Scientist: The surface this nanobody covers is a stretch of helix and its neighbouring loops on a DNA-deoxyinosine glycosylase from a Clostridiales bacterium.

The target sequence is: MGFAPVYDENSKILILGSFPSVKSREISFYYGNKQNRFWKTVCACFNVSVPETTVGKIEFLLNRRIALWDIVAKCKVKGSADSSIEVLETADLSMIFDTAKIEKVLLNGGLAYKLFEKAYGEYCLDKGIEYKKLSSTSPANPRFSKEEWEKELNDLR

The starting nanobody is: QVQLQESGGGLVQAGGSLRLSCAASGSGFSVVRFGWYRQAPGKLRELVAAIYGEDNTVYADSVKGRFTISRDNAKNTVYLQMNSLKAEDTAVYYCNAMVYQDYSLTNYWGQGTQVTVSS

Predicted structure:
């Protein structure tokens, strides 16, 4: 089960991950593993300390015109292990696109990018919405580029 | 379960002022965003103003400089001070609260309060 989207009419940039990690599901909010570089990287773009509370993180996102969700709506974990995920359904992003004038979609990692492009690539082309894959903020990604994230969030500074 | 109750609407002459209030009742929740929306007959509902946290505010262009949104967190209440009112401000005004509770983020709406601006 994924998290509810964070967005409102003010949102300009949509960030999508693929599916919550085990640690995020355990603490019940996006990118909850302290080793994940998402919060530190995004907040640093605005010279803001990472909020300590979930409410503070939601307020930060909304105030900075950032919408946040995951592209996987439903998935199946094979057997009783959490070692592989079969994607059953992608998120219906119309609720966000119909509410906010999203100009750019940033995909946190390759799986999110692949799934988004398949489901929404033509939609974005038709609407003039940019979308880009960014290096995964996962602590397991040795090729993370903080500068890549900073470049793409610069429009909100 | 959060319930929202608006008050302060009514009839006012152009150039006048009104103050809307909306109290969020219930327990065990945090309001991450209050908003005021309005809907005139035959038009879509539009955002008038929003407040995030203590003092981060956003306004529709049509009300900038005339309307001020504020909140009192101790009372879980949001206000809309409407000055220099114009006929085009006539609408039903709705309170909105985006609430974080039980690991969920939910929008709640009031029933609306009528504001009518006469010339």
């Amino acid at each position: 089960m994924g998290f509810a989207p964070v967005y409102d009419e003010n949102s300009k940039i949509l960030i999508l991950g693929s599916f919550p990690s085990v640690k995020s599901r355990e603490i019940s909010f996006y990118y909850g593993n302290k080793q994940n570089r998402f919060w530190k990287t995004v907040c640093a773009c605005f010279n803001v300390s990472v909020p300590e509370t979930t409410v503070g993180k939601i307020e930060f996102l909304l105030n900075r015109r950032i919408a946040l969700w995951d592209i996987v709506a439903k998935c199946k974990v094979k057997g009783s292990a959490d070692s592989s995920i079969e994607v059953l359904e992608t998120a219906d992003l119309s609720m966000i696109f119909d509410t906010a004038k999203i100009e750019k979609v940033l995909l946190n990692g390759g799986l999110a990018y692949k799934l988004f492009e398949k489901a929404y690539g033509e939609y974005c082309l038709d609407k003039g919405i940019e979308y880009k894959k960014l290096s995964s903020t996962s602590p397991a990604n040795p090729r993370f580029s903080k500068e890549e994230w900073e470049k793409e969030l610069n429009d909100l500074r | 379960q959060v319930q929202l109750q608006e008050s302060g609407g009514g009839l006012v002459q152009a150039g006048g002022s009104l103050r809307l209030s909306c109290a969020a009742s219930g327990s065990g929740f945090s309001v991450v965003r209050f908003g005021w929306y309005r809907q005139a007959p035959g038009k879509l509902r539009e955002l008038v103003a929003a407040i995030y946290g203590e003092d981060n505010t956003v306004y529709a262009d049509s009300v900038k400089g005339r309307f001020t949104i504020s909140r009192d967190n101790a009372k879980n209440t949001v206000y809309l001070q409407m000055n220099s009112l114009k006929a085009e401000d006539t609408a039903v005004y709705y309170c909105n609260a985006m609430v974080y509770q039980d690991y969920s983020l939910t929008n709640y709406w009031g029933q609306g309060t009528q504001v009518t601006v006469s010339s």

Numbering runs sequentially along each chain, without an antibody scheme. What does the binder meet there?

Colleague: The target's helix presents T54, V55, I58, E59, L62 and N63, and a nearby loop presents the acidic D8 and E9. The binder's CDR1 and CDR3 cover the helix's nonpolar side chains, while CDR1, CDR2 and the framework all reach the loop. Structures and binding effects alike are computed, not measured, so they may be mistaken.

Scientist: Take M98I, in the binder's CDR3, where methionine rests against the target's L62. How is this variant predicted to rank against the starting design?

Colleague: Above it, so it becomes the incumbent, the best design so far. I98 only grazes the target's D8 and L62, and the binder's V32 loses its contact with target V55. The contacts don't explain the gain, though a less flexible side chain might steady the loop.

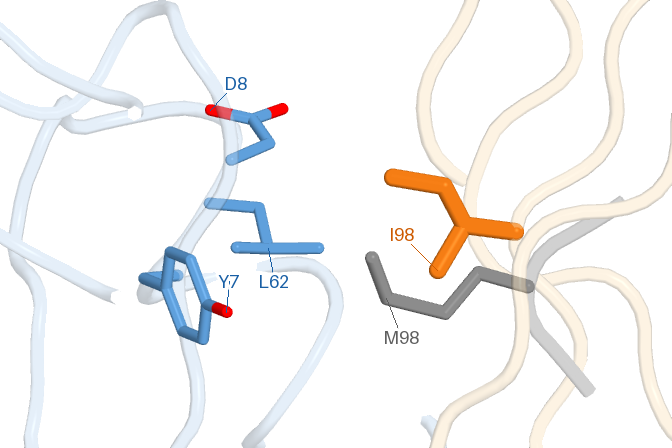
M98I beside target Y7, D8 and L62, with the old side chain gray, the new one orange and target residues blue. These views use one predicted model apiece and draw its polar contacts as dashes; some don't hold up in repeat predictions, and the text doesn't count them.

Scientist: N56 in the binder's CDR2 lies against the target's N63. If we swap in N56G, is the binder expected to hold on any differently?

Colleague: Yes, it is predicted to hold on better, and N56G joins M98I in the incumbent. Glycine hardly reaches N63. Perhaps losing the side chain relieves crowding, or the CDR2 turn benefits from backbone angles that glycine adopts easily.

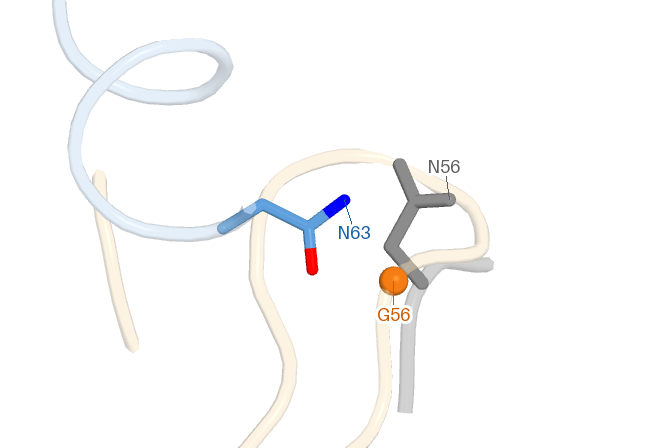
N56G beside the target's N63.

Scientist: G56Y replaces that glycine, and its faint contact with target N63, with an aromatic ring. Does the variant retain, exceed or fall short of the incumbent's predicted binding?

Colleague: It falls short, so glycine stays. The tyrosine lies against N63 and hydrogen-bonds to its backbone, but those additions apparently don't repay the cost of a side chain here.

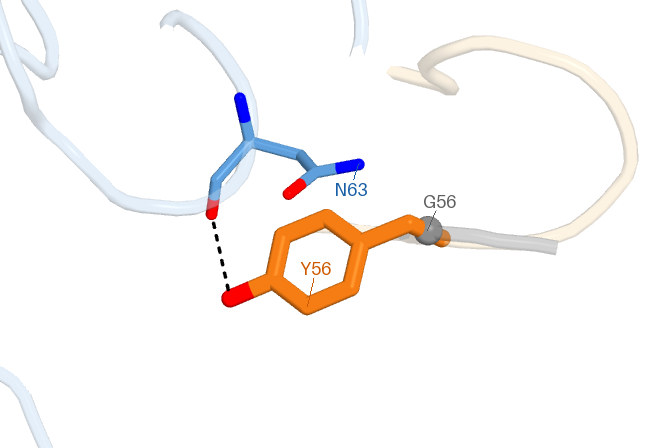
G56Y beside the target's N63.

Scientist: The binder's R33, in CDR1, forms salt bridges with the target's D8 and E9. Would you class the predicted effect of R33G on affinity as enhancing, neutral or detrimental?

Colleague: Strongly detrimental, and R33 is kept. The variant has no reliable placement on the target. Glycine removes both the charge and the reach that probably secure the binder to the acidic loop.

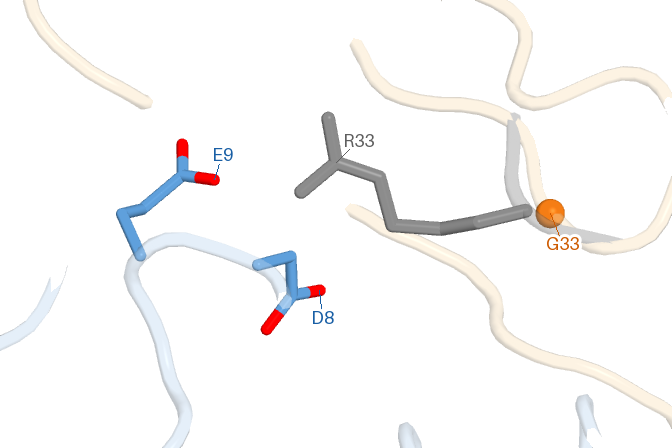
R33G laid onto the earlier design's pose, with target D8 and E9.

Scientist: D55 in the binder's CDR2 has no consistent contact with the target. Is the D55F variant predicted to be the better binder?

Colleague: No, it is predicted to be comparable, and D55 remains. The ring settles against the target's E59, F60 and N63, while the binder's Y100 loses contact with target V55. The gain and loss may offset each other.

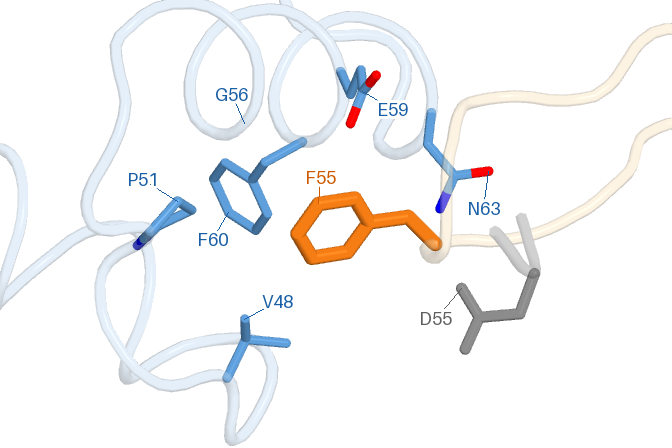
D55F, with the old binder laid onto the new pose, near target V48, P51, G56, E59, F60 and N63.

Scientist: R33F puts a ring in place of the arginine that pairs with target D8 and E9. Where should this variant rank against the incumbent?

Colleague: Far below it in predicted binding, so the incumbent stands. No trustworthy binding arrangement emerges. Phenylalanine has bulk but cannot form salt bridges, which suggests that filling the space is not enough.

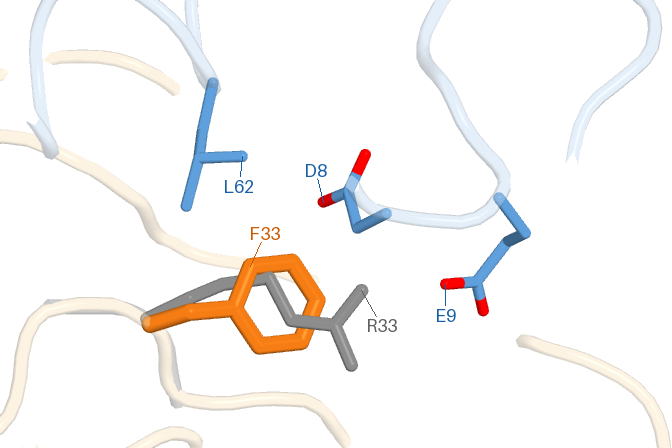
R33F laid onto the earlier design's pose, with target D8, E9 and L62.

Scientist: In the incumbent's CDR2, Y52 hydrogen-bonds to the target's D8 and rests against D8, L62 and N63. Does Y52L change the expected hold?

Colleague: Yes, the modelled hold is much weaker, and Y52 stays. Where this variant would sit is uncertain. Leucine is hydrophobic, but it lacks the hydroxyl and flat ring that seem to let tyrosine span the target's loop and helix.

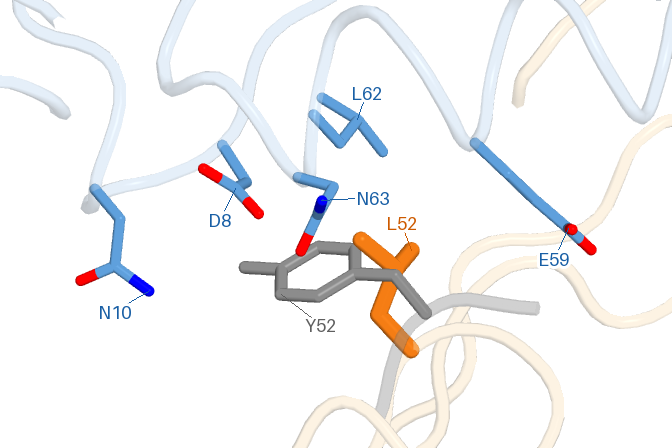
Y52L near target D8, N10, E59, L62 and N63.

Scientist: G56Q gives the binder a flexible, polar side chain where glycine just brushes target N63. Is it predicted to match, exceed or fall short of the incumbent?

Colleague: It falls short, and G56 is retained. Glutamine does lie against N63, as asparagine and tyrosine do. All three rank below glycine, so space or backbone freedom probably matters more than that contact.

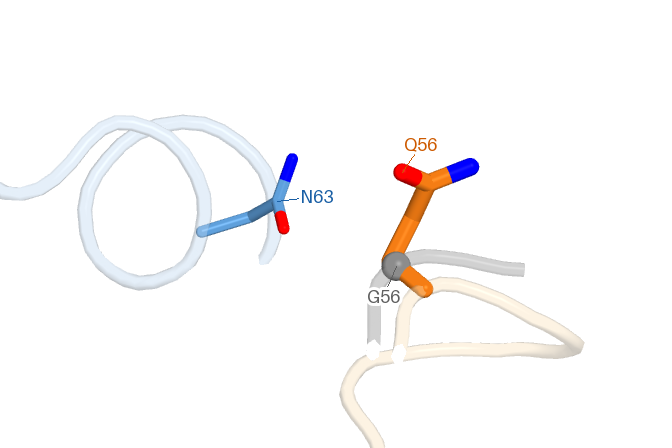
G56Q beside the target's N63.

Scientist: R33L exchanges the binder's salt-bridging partner for target D8 and E9 for a branched hydrocarbon. Is the computed effect enhancing, neutral or detrimental?

Colleague: Severely detrimental, leaving the incumbent unchanged. The complex has no dependable geometry. Leucine may mimic part of arginine's hydrocarbon stem, but it offers the carboxylates neither a positive charge nor a hydrogen bond.

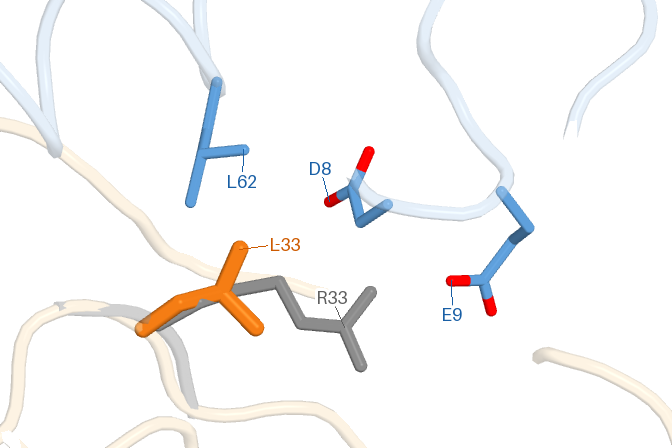
R33L laid onto the earlier design's pose, with target D8, E9 and L62.

Scientist: Y52N puts a small amide where the binder's tyrosine bonds to target D8 and touches L62 and N63. Is this predicted to be the better binder?

Colleague: No, it is predicted to be far worse, so tyrosine is kept. The variant cannot be placed with any certainty. Asparagine can donate hydrogen bonds but is probably too short for this gap. Taken with leucine, it suggests that the position needs ring and polar tip together.

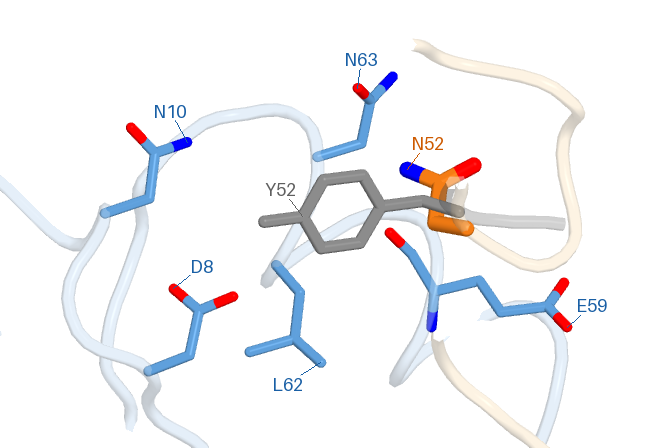
Y52N laid onto the earlier design's pose, with target D8, N10, E59, L62 and N63.

Scientist: The binder's V58, at the end of CDR2, makes only glancing contact with the target's N10. How does V58S rank in predicted binding?

Colleague: Above the incumbent, so V58S is carried forward with M98I and N56G. Serine hydrogen-bonds to N10. The binder's Y52 also gains a hydrogen bond to N10, and its framework L47 now meets target E9. A small hydroxyl likely suits the amide better than valine's methyl groups do, and may let the neighbours settle closer.

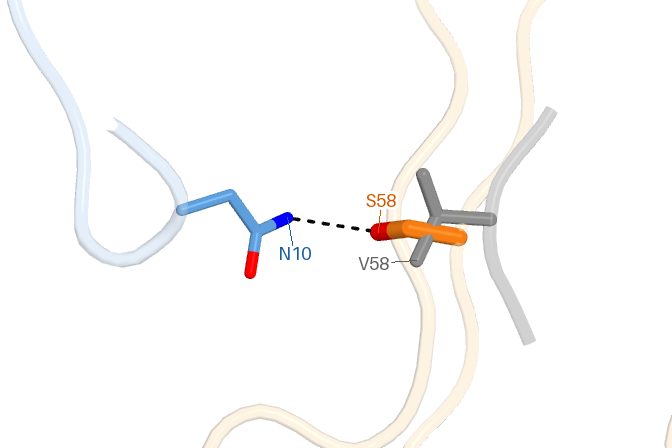
V58S beside the target's N10.

Scientist: With S58 present, the binder's G56 still only skims target N63. If we swap in G56Y on this background, is the hold expected to differ?

Colleague: Yes, it is predicted to lose hold, and glycine stays. Tyrosine rests on N63, this time without the backbone hydrogen bond. The preference for glycine appears to hold with either valine or serine at binder position 58.

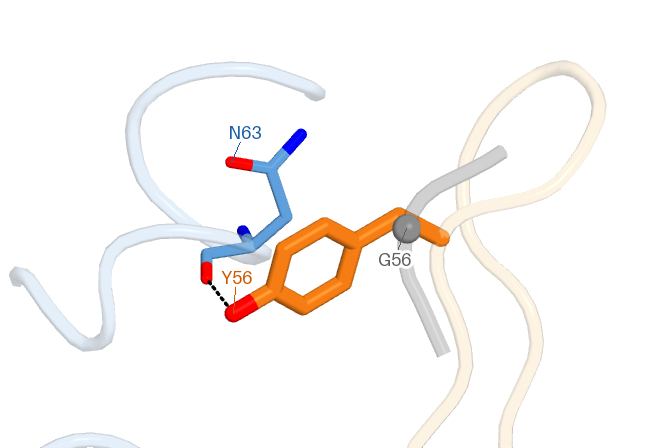
G56Y in the S58 background, beside the target's N63.

Scientist: V31 in the binder's CDR1 lightly brushes the target's E59. Does V31I retain, exceed or fall short of the incumbent's computed binding?

Colleague: It retains it, and the incumbent keeps V31. Isoleucine is just as marginally in touch with E59, so the extra carbon presumably finds little to cover.

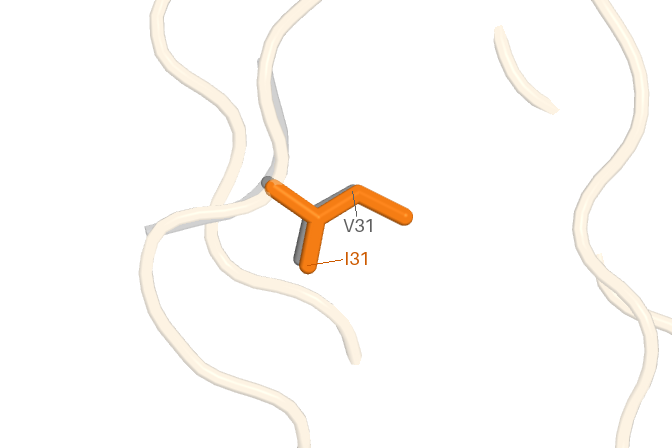
V31I, with no target residue close enough to be drawn.

Scientist: R33D reverses the charge of the binder residue that forms salt bridges with target D8 and E9. How would you classify its predicted effect on affinity?

Colleague: As heavily detrimental, and arginine remains. No credible docked arrangement results. Aspartate would likely repel the acidic loop, but the uncharged substitutions also rank far lower, so losing arginine may be explanation enough.

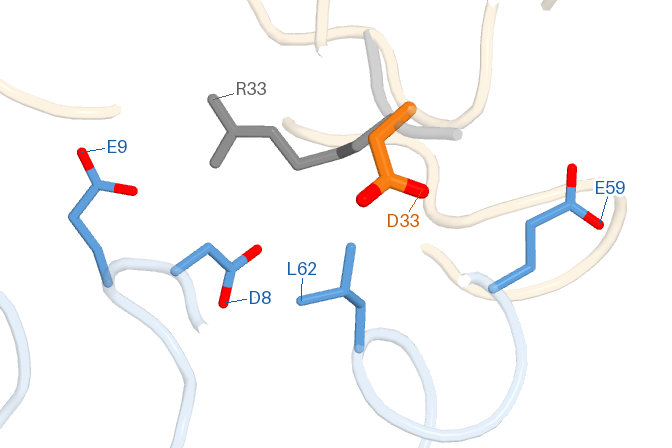
R33D laid onto the earlier design's pose, with target D8, E9, E59 and L62.

Scientist: S104 in the binder's CDR3 has no persistent target contact. Is the S104R variant predicted to bind better?

Colleague: No, it is predicted to be comparable, so S104 stays. Arginine finds no lasting partner either. Positive charge seems useful only where it can reach the target's acidic groups.

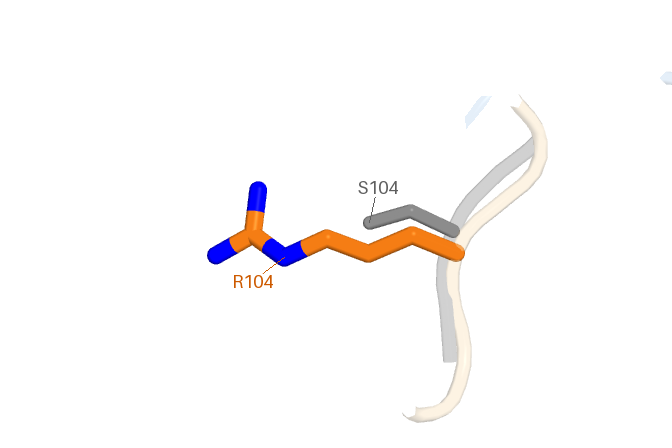
S104R, with no target residue close enough to be drawn.

Scientist: Which design comes out best overall?

Colleague: The one carrying M98I, N56G and V58S. It is predicted to bind far better than the starting nanobody, and its interface is modelled with confidence.

Its sequence is: QVQLQESGGGLVQAGGSLRLSCAASGSGFSVVRFGWYRQAPGKLRELVAAIYGEDGTSYADSVKGRFTISRDNAKNTVYLQMNSLKAEDTAVYYCNAIVYQDYSLTNYWGQGTQVTVSS

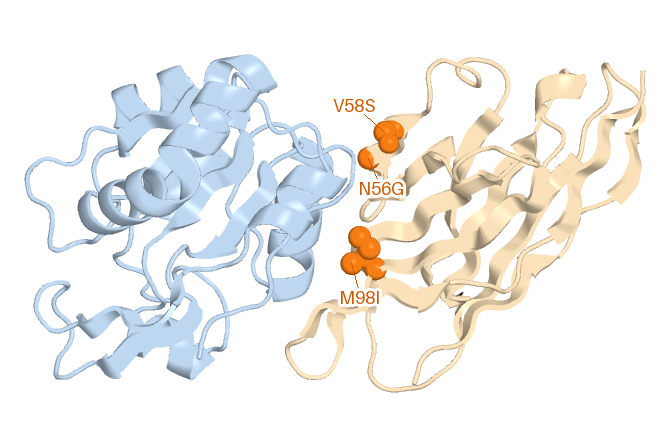
The final complex, with the target pale blue, the binder pale orange and side chains that differ from the start as orange spheres.

Scientist: So what does this target want from a binder?

Colleague: The predictions favor a close polar fit to the target's D8, E9 and N10. Binder position 33 needs arginine, among the residues tried, to pair with D8 and E9. Position 52 favors tyrosine, which bonds to D8 and N10 while resting on the helix at L62 and N63. A small hydroxyl at binder position 58 suits N10, and the framework's Y37 and L47 attend to E9.

On the helix, the binder's S30, V32, Y100 and L105 together cover the target's T54, V55, I58 and E59, while binder Y103 meets target S28. Those positions are not varied, so their importance is inferred from contacts alone. Isoleucine is favored over methionine at binder position 98, and glycine at 56.

The predictions argue against replacing the binder's R33 or Y52, and against adding a side chain at 56 just to touch target N63. The larger residues tried at binder positions 31, 55 and 104 bring no predicted benefit.